Mutating an antibody against a helical bacterial surface

The surface this antibody covers is mostly helical and strongly charged. Basic side chains dominate it, a few acidic ones sit among them, and a small greasy patch lies to one side. It belongs to a DUF4145 domain-containing protein from an unclassified Candidatus Peregrinibacteria bacterium. Nothing here was tested at the bench: the structures, and every effect on binding, are computed by a model.

Target sequence: MRKRILLHWEHVDLLKDPVRKVLEADKVLDQALAARGYKGSLGEKLQKAGPRFSDLDAVWRAHKLRNRIAHEPGADISASQSAAAVAAFHRAVSDLL

Starting antibody, heavy and light variable domains: VH: QVQLQQSGAELVRPGTSVKISCKASGYTSTSRSIGWVKQRPGHGLEWIGDIYFSDGETNYNEKFKGKATLTADTSSSTAYMQLSSLTSEDSAVYFCATGRPNPKYWGQGTTLTVSS VL: DIQMTQSSSSFSVSLGDRTTITCKASEDIESELAWFQQKPGNAPRLLISGASNLETGVPSRFSGSGSGKDYTLSITSLQTEDVATYYCQQSYGEVYTFGGGTKLEIK

Structure prediction before any mutation:
Amino acid sequence: MRKRILLHWEHVDLLKDPVRKVLEADKVLDQALAARGYKGSLGEKLQKAGPRFSDLDAVWRAHKLRNRIAHEPGADISASQSAAAVAAFHRAVSDLL
Amino acid sequence: QVQLQQSGAELVRPGTSVKISCKASGYTSTSRSIGWVKQRPGHGLEWIGDIYFSDGETNYNEKFKGKATLTADTSSSTAYMQLSSLTSEDSAVYFCATGRPNPKYWGQGTTLTVSS
Amino acid sequence: DIQMTQSSSSFSVSLGDRTTITCKASEDIESELAWFQQKPGNAPRLLISGASNLETGVPSRFSGSGSGKDYTLSITSLQTEDVATYYCQQSYGEVYTFGGGTKLEIK
């Protein structure tokens, strides 16, 4: 479980496309939440797990960026926006491990 | 527990500006942003925007760009909303709120009356 | 912006009855939906988040369900203290939006 999540995160690090990095990092967070026994959509899991995160606002900002990407076909984000969101997801995953 | 204390009611004339404050106490790393909500009599709730204490980043509802300006003073844990060019449409109760994913902690509300 | 529609603006309900309040989003919000209760003179109170997660201290007679665009708040065994206006709110988009509200009254 912990090992699979860390390996999946290594894949996120290898991605070059800013959009793909954000989407994949969000999936790793969802996987980590599921491994902790949280059920439902990612939004439901984030609500329940909120107290576990050291910086819930950062996680939520990152998730909102992911939602914008999923909602708007062809959405373009900067490398710096992607890096900030991915860093927030990484911290959130680490808080769960 | 997080508590939000808002500044008092305001009675102002059209064309002026007002600044409403929201002081946060008891906050933790999970409550580092303040959102603002408008409620007119007989109307529902409208999200105006939010601001993060950590870096001052703002996110506005497009309807309120140019009307509302959000600022924050991290040292006093106080967020501010300035409303400009006031009209009778701005008469409402304004709430500040915090919490993610959804605003769990709310201020008591500030009544703004814009009257000529 | 994602629009939230509550089809009924008010209900009159008998004490002890079950009632449901519906909310429809203009697009799939992936269950990122909350329900709030508001009584006159007070700030809204968060009841349910993530479509179905009951907040601490909220009576178990409240429950939420739904997915995609369609969501429901249920109240079983209605009590006098449940007289209030209920709002749904989505947190999926960049900007939060609320439904128009549904007022519950006692017959």

Residues are numbered sequentially along each chain as shown. On the target, the antibody faces acidic E44 and D57, basic R61, K64, R66 and R68, the histidines H63 and H71, and the greasy pair L56 and W60. In the starting model, the heavy chain gathers around D57, R61 and W60, with heavy-chain D55 and E57 both paired to R61. The light chain covers the basic stretch, where its E30 pairs with R66 and its E94 with R68. The starting antibody is the first current lead, and each variant below is compared with the lead of its moment.

1. The first variant joins two mutations in CDR-L3, light-chain Y92V/Y96S. Y92 hydrogen-bonds to target N67 through its backbone and rests against N67 and H71, while Y96 lies against K64. It seems that Y92V/Y96S, when placed in the current lead, is highly unfavorable to predicted binding. The model settles on no pose it trusts, so there are no new contacts to read. Both mutations trade a broad aromatic ring for a small side chain, which may leave the light chain with too little to hold, but the pair cannot be split. The lead stays as it was.

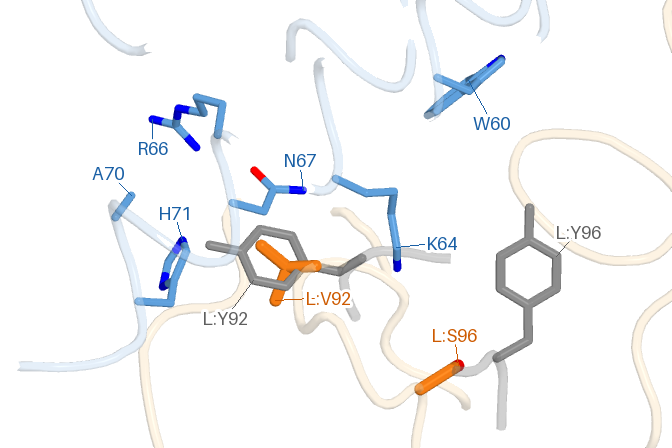
Light-chain Y92V/Y96S near target K64, N67 and H71, with the old side chains in gray, the new ones in orange and the target's residues in blue. Each close-up shows one of several predicted models, with close polar atoms joined by dashes; the description keeps to bonds found in a majority of the models.

2. Heavy-chain S33A changes CDR-H1. S33 hydrogen-bonds to target D57 twice over, once through its backbone and once through its side chain. Our model estimated that S33A boosted binding. Yet A33 only grazes D57, and the hydrogen bonds are gone. The contacts do not explain this predicted gain; they would sooner suggest a loss. S33A is carried forward, and the variant becomes the current lead.

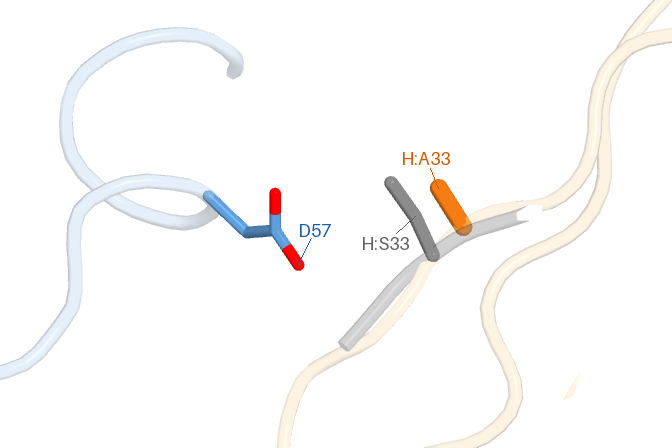
Heavy-chain S33A beside target D57.

3. Four mutations arrive together: heavy-chain D55E in CDR-H2, and light-chain S31H in CDR-L1, S49N in the framework and S52P in CDR-L2. D55 forms a salt bridge with target R61, S31 sits against E44, S49 hydrogen-bonds to Q47, and S52 makes only slight contact with E44. As a result of D55E/S31H/S49N/S52P, predicted affinity toward the target is lost, and by a large margin. The modelled complex is too uncertain to show where any new side chain goes. D55E keeps the negative charge, so charge alone does not account for the result, and no single mutation can be blamed. All four are dropped.

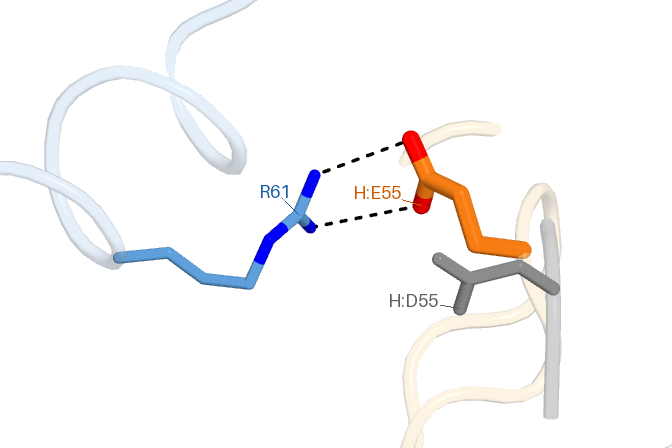
Heavy-chain D55E, one of the four mutations, beside target R61.

4. Heavy-chain Y52Q/N102Q pairs a CDR-H2 mutation with one in CDR-H3. Y52 lies against target D57 and R61, and N102 hydrogen-bonds to Q47. On the matter of Y52Q/N102Q, predicted binding suffers. Q52 still touches D57 and gains a hydrogen bond to R61, but Q102 has little left of its contact with Q47. Elsewhere, heavy-chain R32 loses its backbone hydrogen bond to D57, and contact with H71 passes from light-chain E27 to light-chain E30 and Y92. The weakened hold on Q47 may contribute, though the pair does not show which mutation matters more. The lead is unchanged.

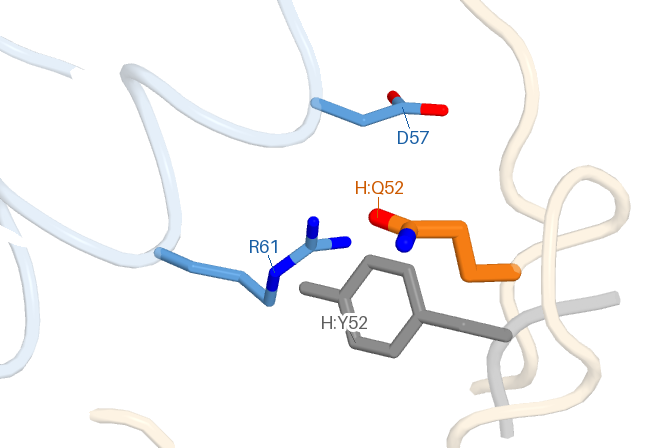
Heavy-chain Y52Q beside target D57 and R61.

5. Heavy-chain Y52D returns to CDR-H2 alone, at the tyrosine resting on target D57 and R61. If Y52D is made, the binder is expected to bind the target worse. D52 does form a salt bridge with R61, but it also brings a negative charge close to the negative D57, and heavy-chain E57 loses its own salt bridge with R61. The likely reason is that repulsion from D57 offsets the new attraction to R61. Y52 remains in the lead.

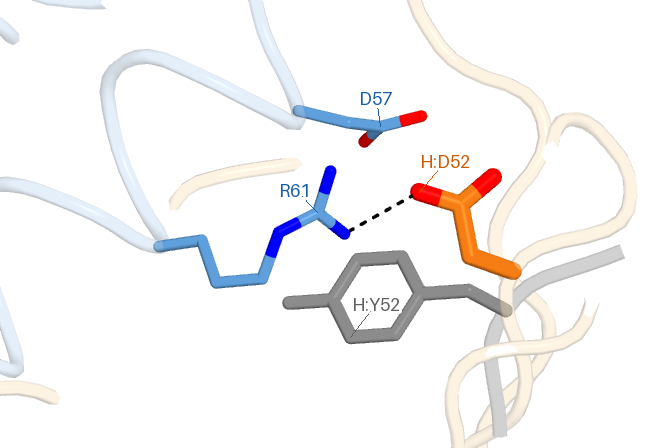
Heavy-chain Y52D between target D57 and R61.

6. Light-chain E32R reverses a charge in CDR-L1. E32 hydrogen-bonds to target H63 and N67 and sits against G43. Scored the E32R variant; verdict on predicted binding, severely detrimental. The model offers no dependable placement for R32. An arginine here adds positive charge to a side of the interface where the target is already rich in basic residues, so repulsion is a plausible cause. E32 is kept.

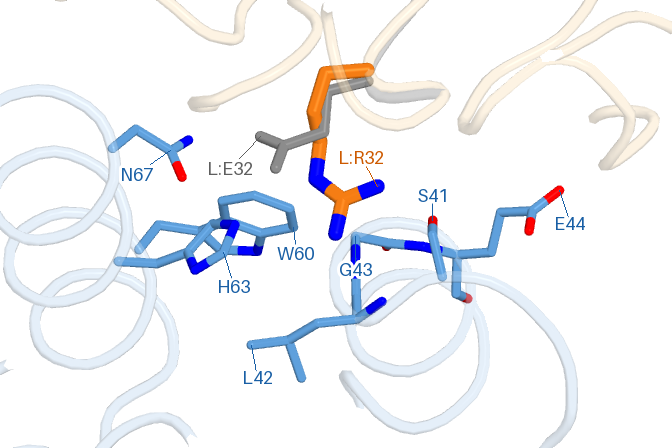
Light-chain E32R near target G43, H63 and N67, with the variant laid onto the earlier design's pose.

7. Heavy-chain R32I in CDR-H1 is joined with light-chain G50K in CDR-L2. R32 hydrogen-bonds to target D57 through its backbone, not its side chain, and G50 has only marginal contact with E44 and Q47. It seems that R32I/G50K, when placed in the current lead, is strongly unfavorable to predicted binding. No reliable arrangement of the complex emerges. K50 puts a long charged side chain where there was none, and I32 removes a charge, but the result does not say which change does the harm. Neither is carried forward.

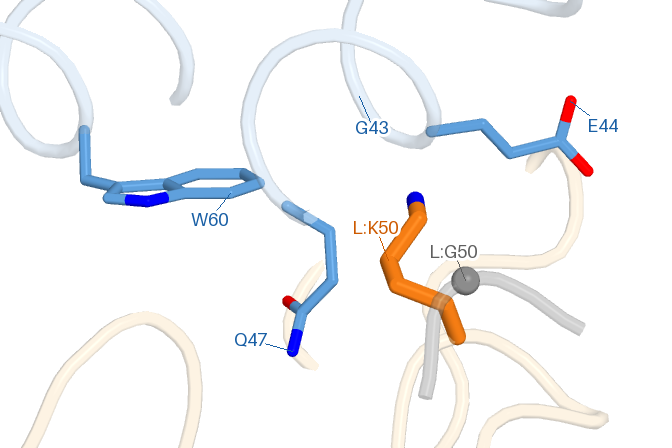
Light-chain G50K near target E44, Q47 and W60.

8. Light-chain S31R places a large basic residue in CDR-L1, where S31 rests against target E44. Our model estimated that S31R did not change binding to any meaningful degree. R31 forms a salt bridge with E44, and light-chain Y92 also picks up contact with H71. Opposite charges suit each other here, but the pairing seems to add nothing net; a salt bridge at an interface can cost as much as it returns. With no predicted advantage, S31R is not adopted.

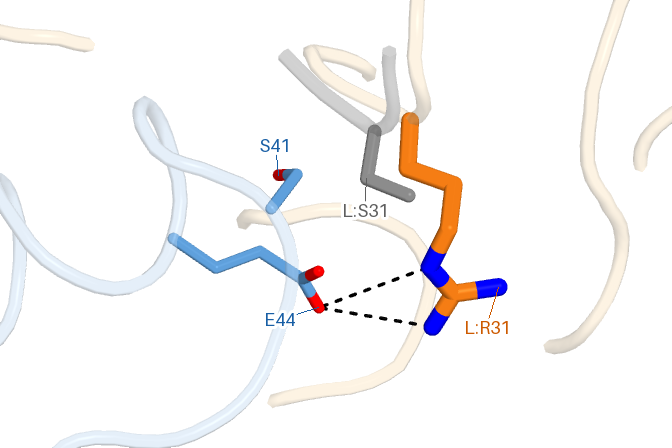
Light-chain S31R beside target S41 and E44.

9. Heavy-chain N102G strips the side chain from a CDR-H3 residue that hydrogen-bonds to target Q47. As a result of N102G, predicted affinity toward the target is lost. G102 has no lasting contact with the target. Two other hydrogen bonds also vanish, from heavy-chain S31 to D57 and from light-chain S49 to Q47, while light-chain E94 gains one to K64 through its backbone. The simplest inference is that glycine has no side chain with which to replace asparagine's polar contact. N102 stays.

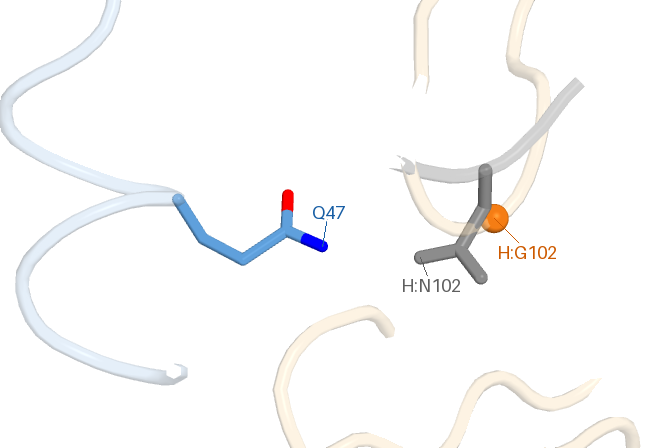
Heavy-chain N102G beside target Q47.

10. Heavy-chain N102Q tests the same CDR-H3 position, and the same hydrogen bond to target Q47, with a longer side chain of the same chemical type. On the matter of N102Q, predicted binding suffers. Q102 scarcely reaches Q47, and light-chain Y96 loses its contact with K64. Being polar is evidently not enough, and the extra length may fit poorly. This also shows that N102Q is harmful by itself in the model, which leaves the share of Y52Q in the earlier pair open. The lead does not move.

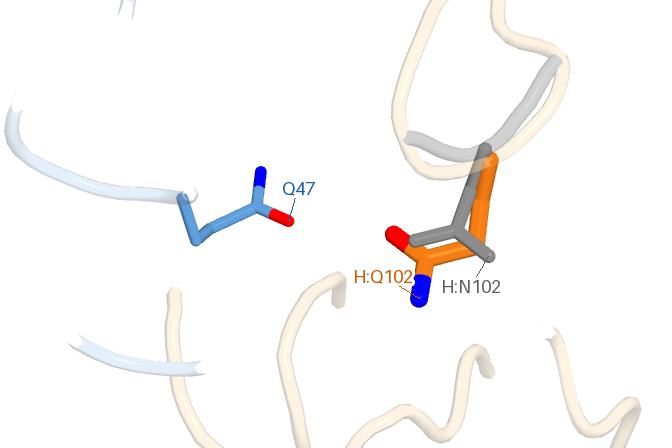
Heavy-chain N102Q beside target Q47.

11. Light-chain Y92I/E94Q changes two CDR-L3 residues. Y92 hydrogen-bonds to target N67 through its backbone and rests on N67, and E94 forms a salt bridge with R68. If Y92I/E94Q is made, the binder is predicted to bind the target far worse. I92 keeps the backbone hydrogen bond and touches both N67 and H71. Q94 hydrogen-bonds to the backbone of K64 and still leans on R68, but the salt bridge is gone. Heavy-chain S31 and R32 also lose their hydrogen bonds to D57. Giving up a negative charge beside R68 probably hurts, though Y92I may share the blame. Both mutations are discarded.

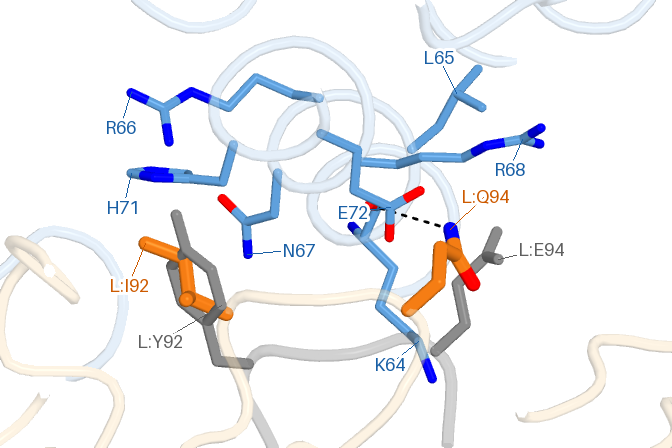
Light-chain Y92I/E94Q near target K64, N67, R68 and E72.

12. Heavy-chain S31I puts a greasy side chain in CDR-H1, where S31 hydrogen-bonds to target D57. Scored the S31I variant; verdict on predicted binding, severely detrimental. The model cannot place the complex with confidence. Isoleucine cannot offer a side-chain hydrogen bond to a charged neighbor such as D57, which may be why it fares so badly. S31 is retained.

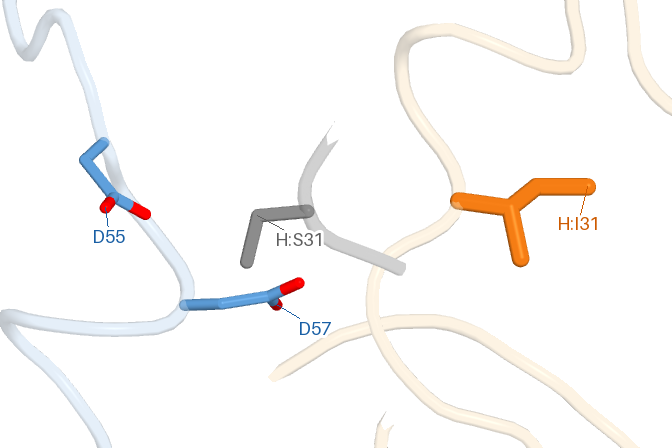
Heavy-chain S31I near target D55 and D57, with the variant laid onto the earlier design's pose.

13. Light-chain Y92R revisits the CDR-L3 tyrosine that hydrogen-bonds to target N67 through its backbone and rests on that residue. It seems that Y92R, when placed in the current lead, is unfavorable to predicted binding. R92 gains side-chain hydrogen bonds to N67 and H71 and keeps the backbone one, yet it also sits near R66, another positive charge. Across the interface, heavy-chain S31 and R32 lose their hydrogen bonds to D57. Repulsion from R66 is a reasonable suspect. Y92 stays in the lead.

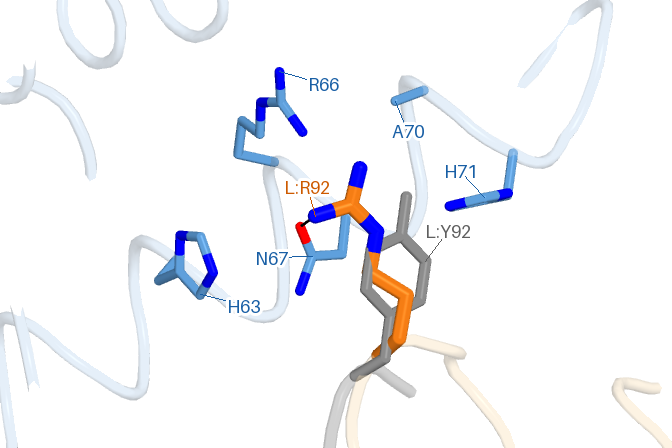
Light-chain Y92R near target R66, N67 and H71.

14. Light-chain Y96E, also in CDR-L3, replaces a tyrosine lying against target K64. Our model estimated that Y96E boosted binding. E96 forms a salt bridge with K64, and light-chain Y92 gains contact with H71. A negative side chain facing a lysine is a natural match, and probably a better one than an uncharged ring. Y96E is carried forward alongside S33A, and this variant is the new current lead.

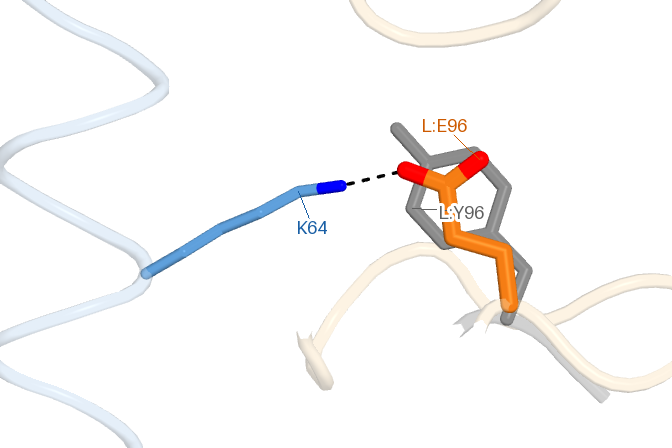
Light-chain Y96E beside target K64.

15. Heavy-chain R100Q in CDR-H3 comes with light-chain N53T in CDR-L2. R100 lies against target L56 and W60 and forms a salt bridge with D57, but its positive charge is also close to K64. N53 rests on Q47. As a result of R100Q/N53T, predicted affinity toward the target is gained. Q100 still covers L56 and W60 and now hydrogen-bonds to D57, while T53 just touches Q47. Removing the clash of charge with K64 may outweigh the lost salt bridge, although N53T was not tested apart from it. Both mutations are kept in the new current lead.

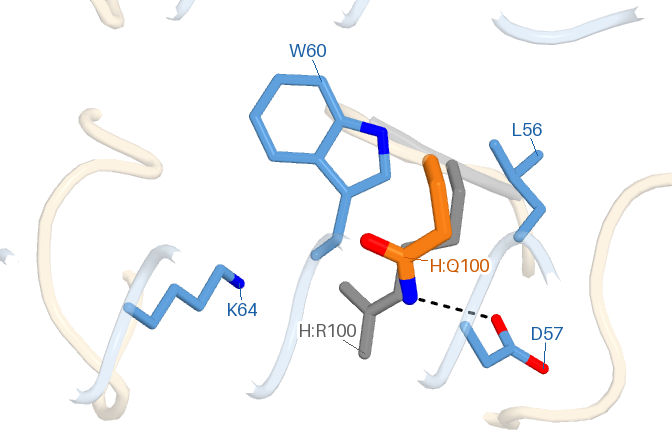
Heavy-chain R100Q near target L56, D57, W60 and K64.

16. Four mutations are combined: heavy-chain R32I in CDR-H1, E57G in CDR-H2 and N102S in CDR-H3, with light-chain S31N in CDR-L1. In this lead, R32 hydrogen-bonds to target D57 through its backbone, E57 barely meets R61, and neither N102 nor light-chain S31 has a lasting contact. On the matter of R32I/E57G/N102S/S31N, predicted binding improves. I32, G57 and N31 have only faint contact with D57, R61 and E44 respectively, and S102 has none that lasts. Heavy-chain S29 and S31 gain hydrogen bonds to D55, while Y52 lets go of D57. Those new bonds may help, but the contacts cannot apportion the gain. All four are carried forward in the new current lead.

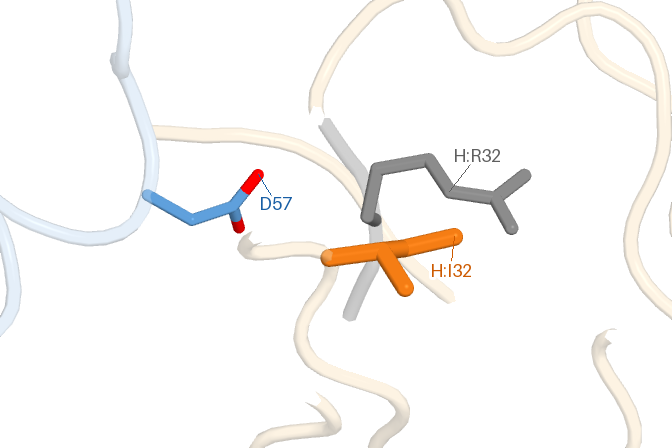
Heavy-chain R32I, one of the four mutations, beside target D57.

17. Heavy-chain Q100M changes the CDR-H3 glutamine that covers target L56, D57 and W60 and hydrogen-bonds to D57 and K64. If Q100M is made, the binder is predicted to bind the target far worse. M100 still rests on D57 and W60, and its backbone hydrogen-bonds to D57, but its side chain no longer hydrogen-bonds to D57 or K64. Methionine is greasy and cannot replace those polar contacts, the likeliest cause of the drop. Q100 is kept.

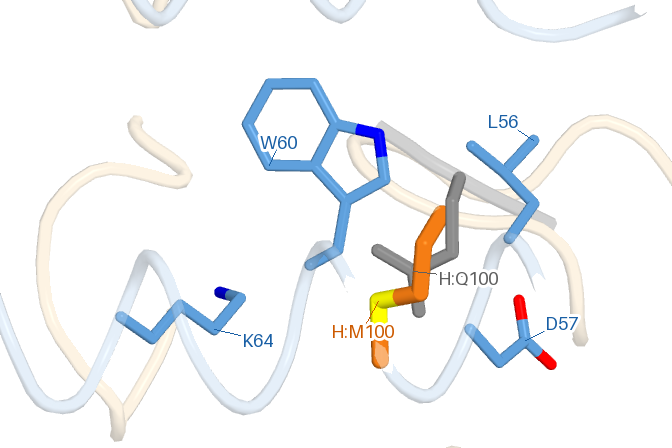
Heavy-chain Q100M near target L56, D57, W60 and K64.

The overall best is therefore the lead from paragraph 16. It carries heavy-chain R32I, S33A, E57G, R100Q and N102S, and light-chain S31N, N53T and Y96E. Its predicted binding is far better than that of the starting antibody.

Final antibody, heavy and light variable domains: VH: QVQLQQSGAELVRPGTSVKISCKASGYTSTSIAIGWVKQRPGHGLEWIGDIYFSDGGTNYNEKFKGKATLTADTSSSTAYMQLSSLTSEDSAVYFCATGQPSPKYWGQGTTLTVSS VL: DIQMTQSSSSFSVSLGDRTTITCKASEDIENELAWFQQKPGNAPRLLISGASTLETGVPSRFSGSGSGKDYTLSITSLQTEDVATYYCQQSYGEVETFGGGTKLEIK

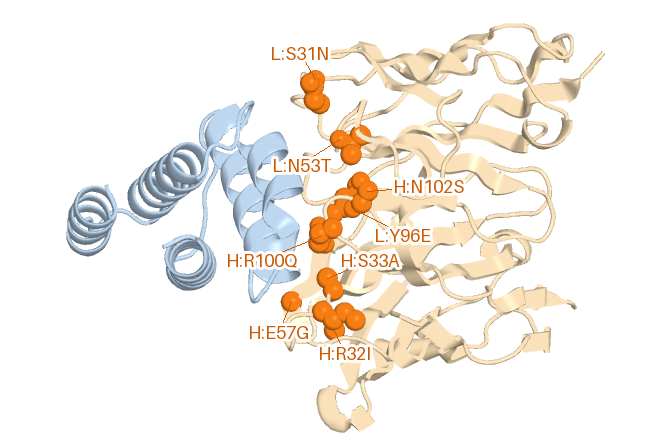
The whole final complex, with the target in pale blue, the binder in pale orange and the side chains that differ from the start as orange spheres.

What does this target want from a binder? Above all, the predictions favor negative charge on the light chain facing the target's basic stretch. In the final model E30 pairs with R66, E94 with R68 and E96 with K64, while E32 hydrogen-bonds to H63 and N67. The gain from Y96E is the clearest support, since it was tested alone. E32R points the same way. E94 was changed only together with Y92, so its importance is likely but not isolated, and E30 was never varied.

Light-chain position 92 favors tyrosine. Arginine alone is predicted to be worse, and valine and isoleucine each appeared in poor pairs.

On the heavy chain, position 100 has to suit greasy L56 and W60 as well as charged D57 and K64. An uncharged polar side chain that can hydrogen-bond, such as glutamine, looks best; methionine loses heavily, and arginine brings its charge close to K64. Position 31 favors a small polar residue over a greasy one. At position 52, tyrosine is preferred to aspartate, which crowds D57. D55 pairs with R61 and P101 covers W60 in the final model, but neither was tested alone.

Some positions are more forgiving, or depend on context. Heavy-chain position 33 favors alanine for reasons the contacts do not show. Position 102 rejected glycine and glutamine while asparagine held Q47, yet serine was accepted within a favorable group once that hold had gone. R32I appeared in both a poor pair and a favorable group, so it cannot be judged by itself.

What to avoid, then, is added positive charge near K64 and R66, negative charge against D57, and greasy side chains where the target offers hydrogen-bonding partners. A new salt bridge is no guarantee either: light-chain S31R made one with E44 and was predicted to gain nothing.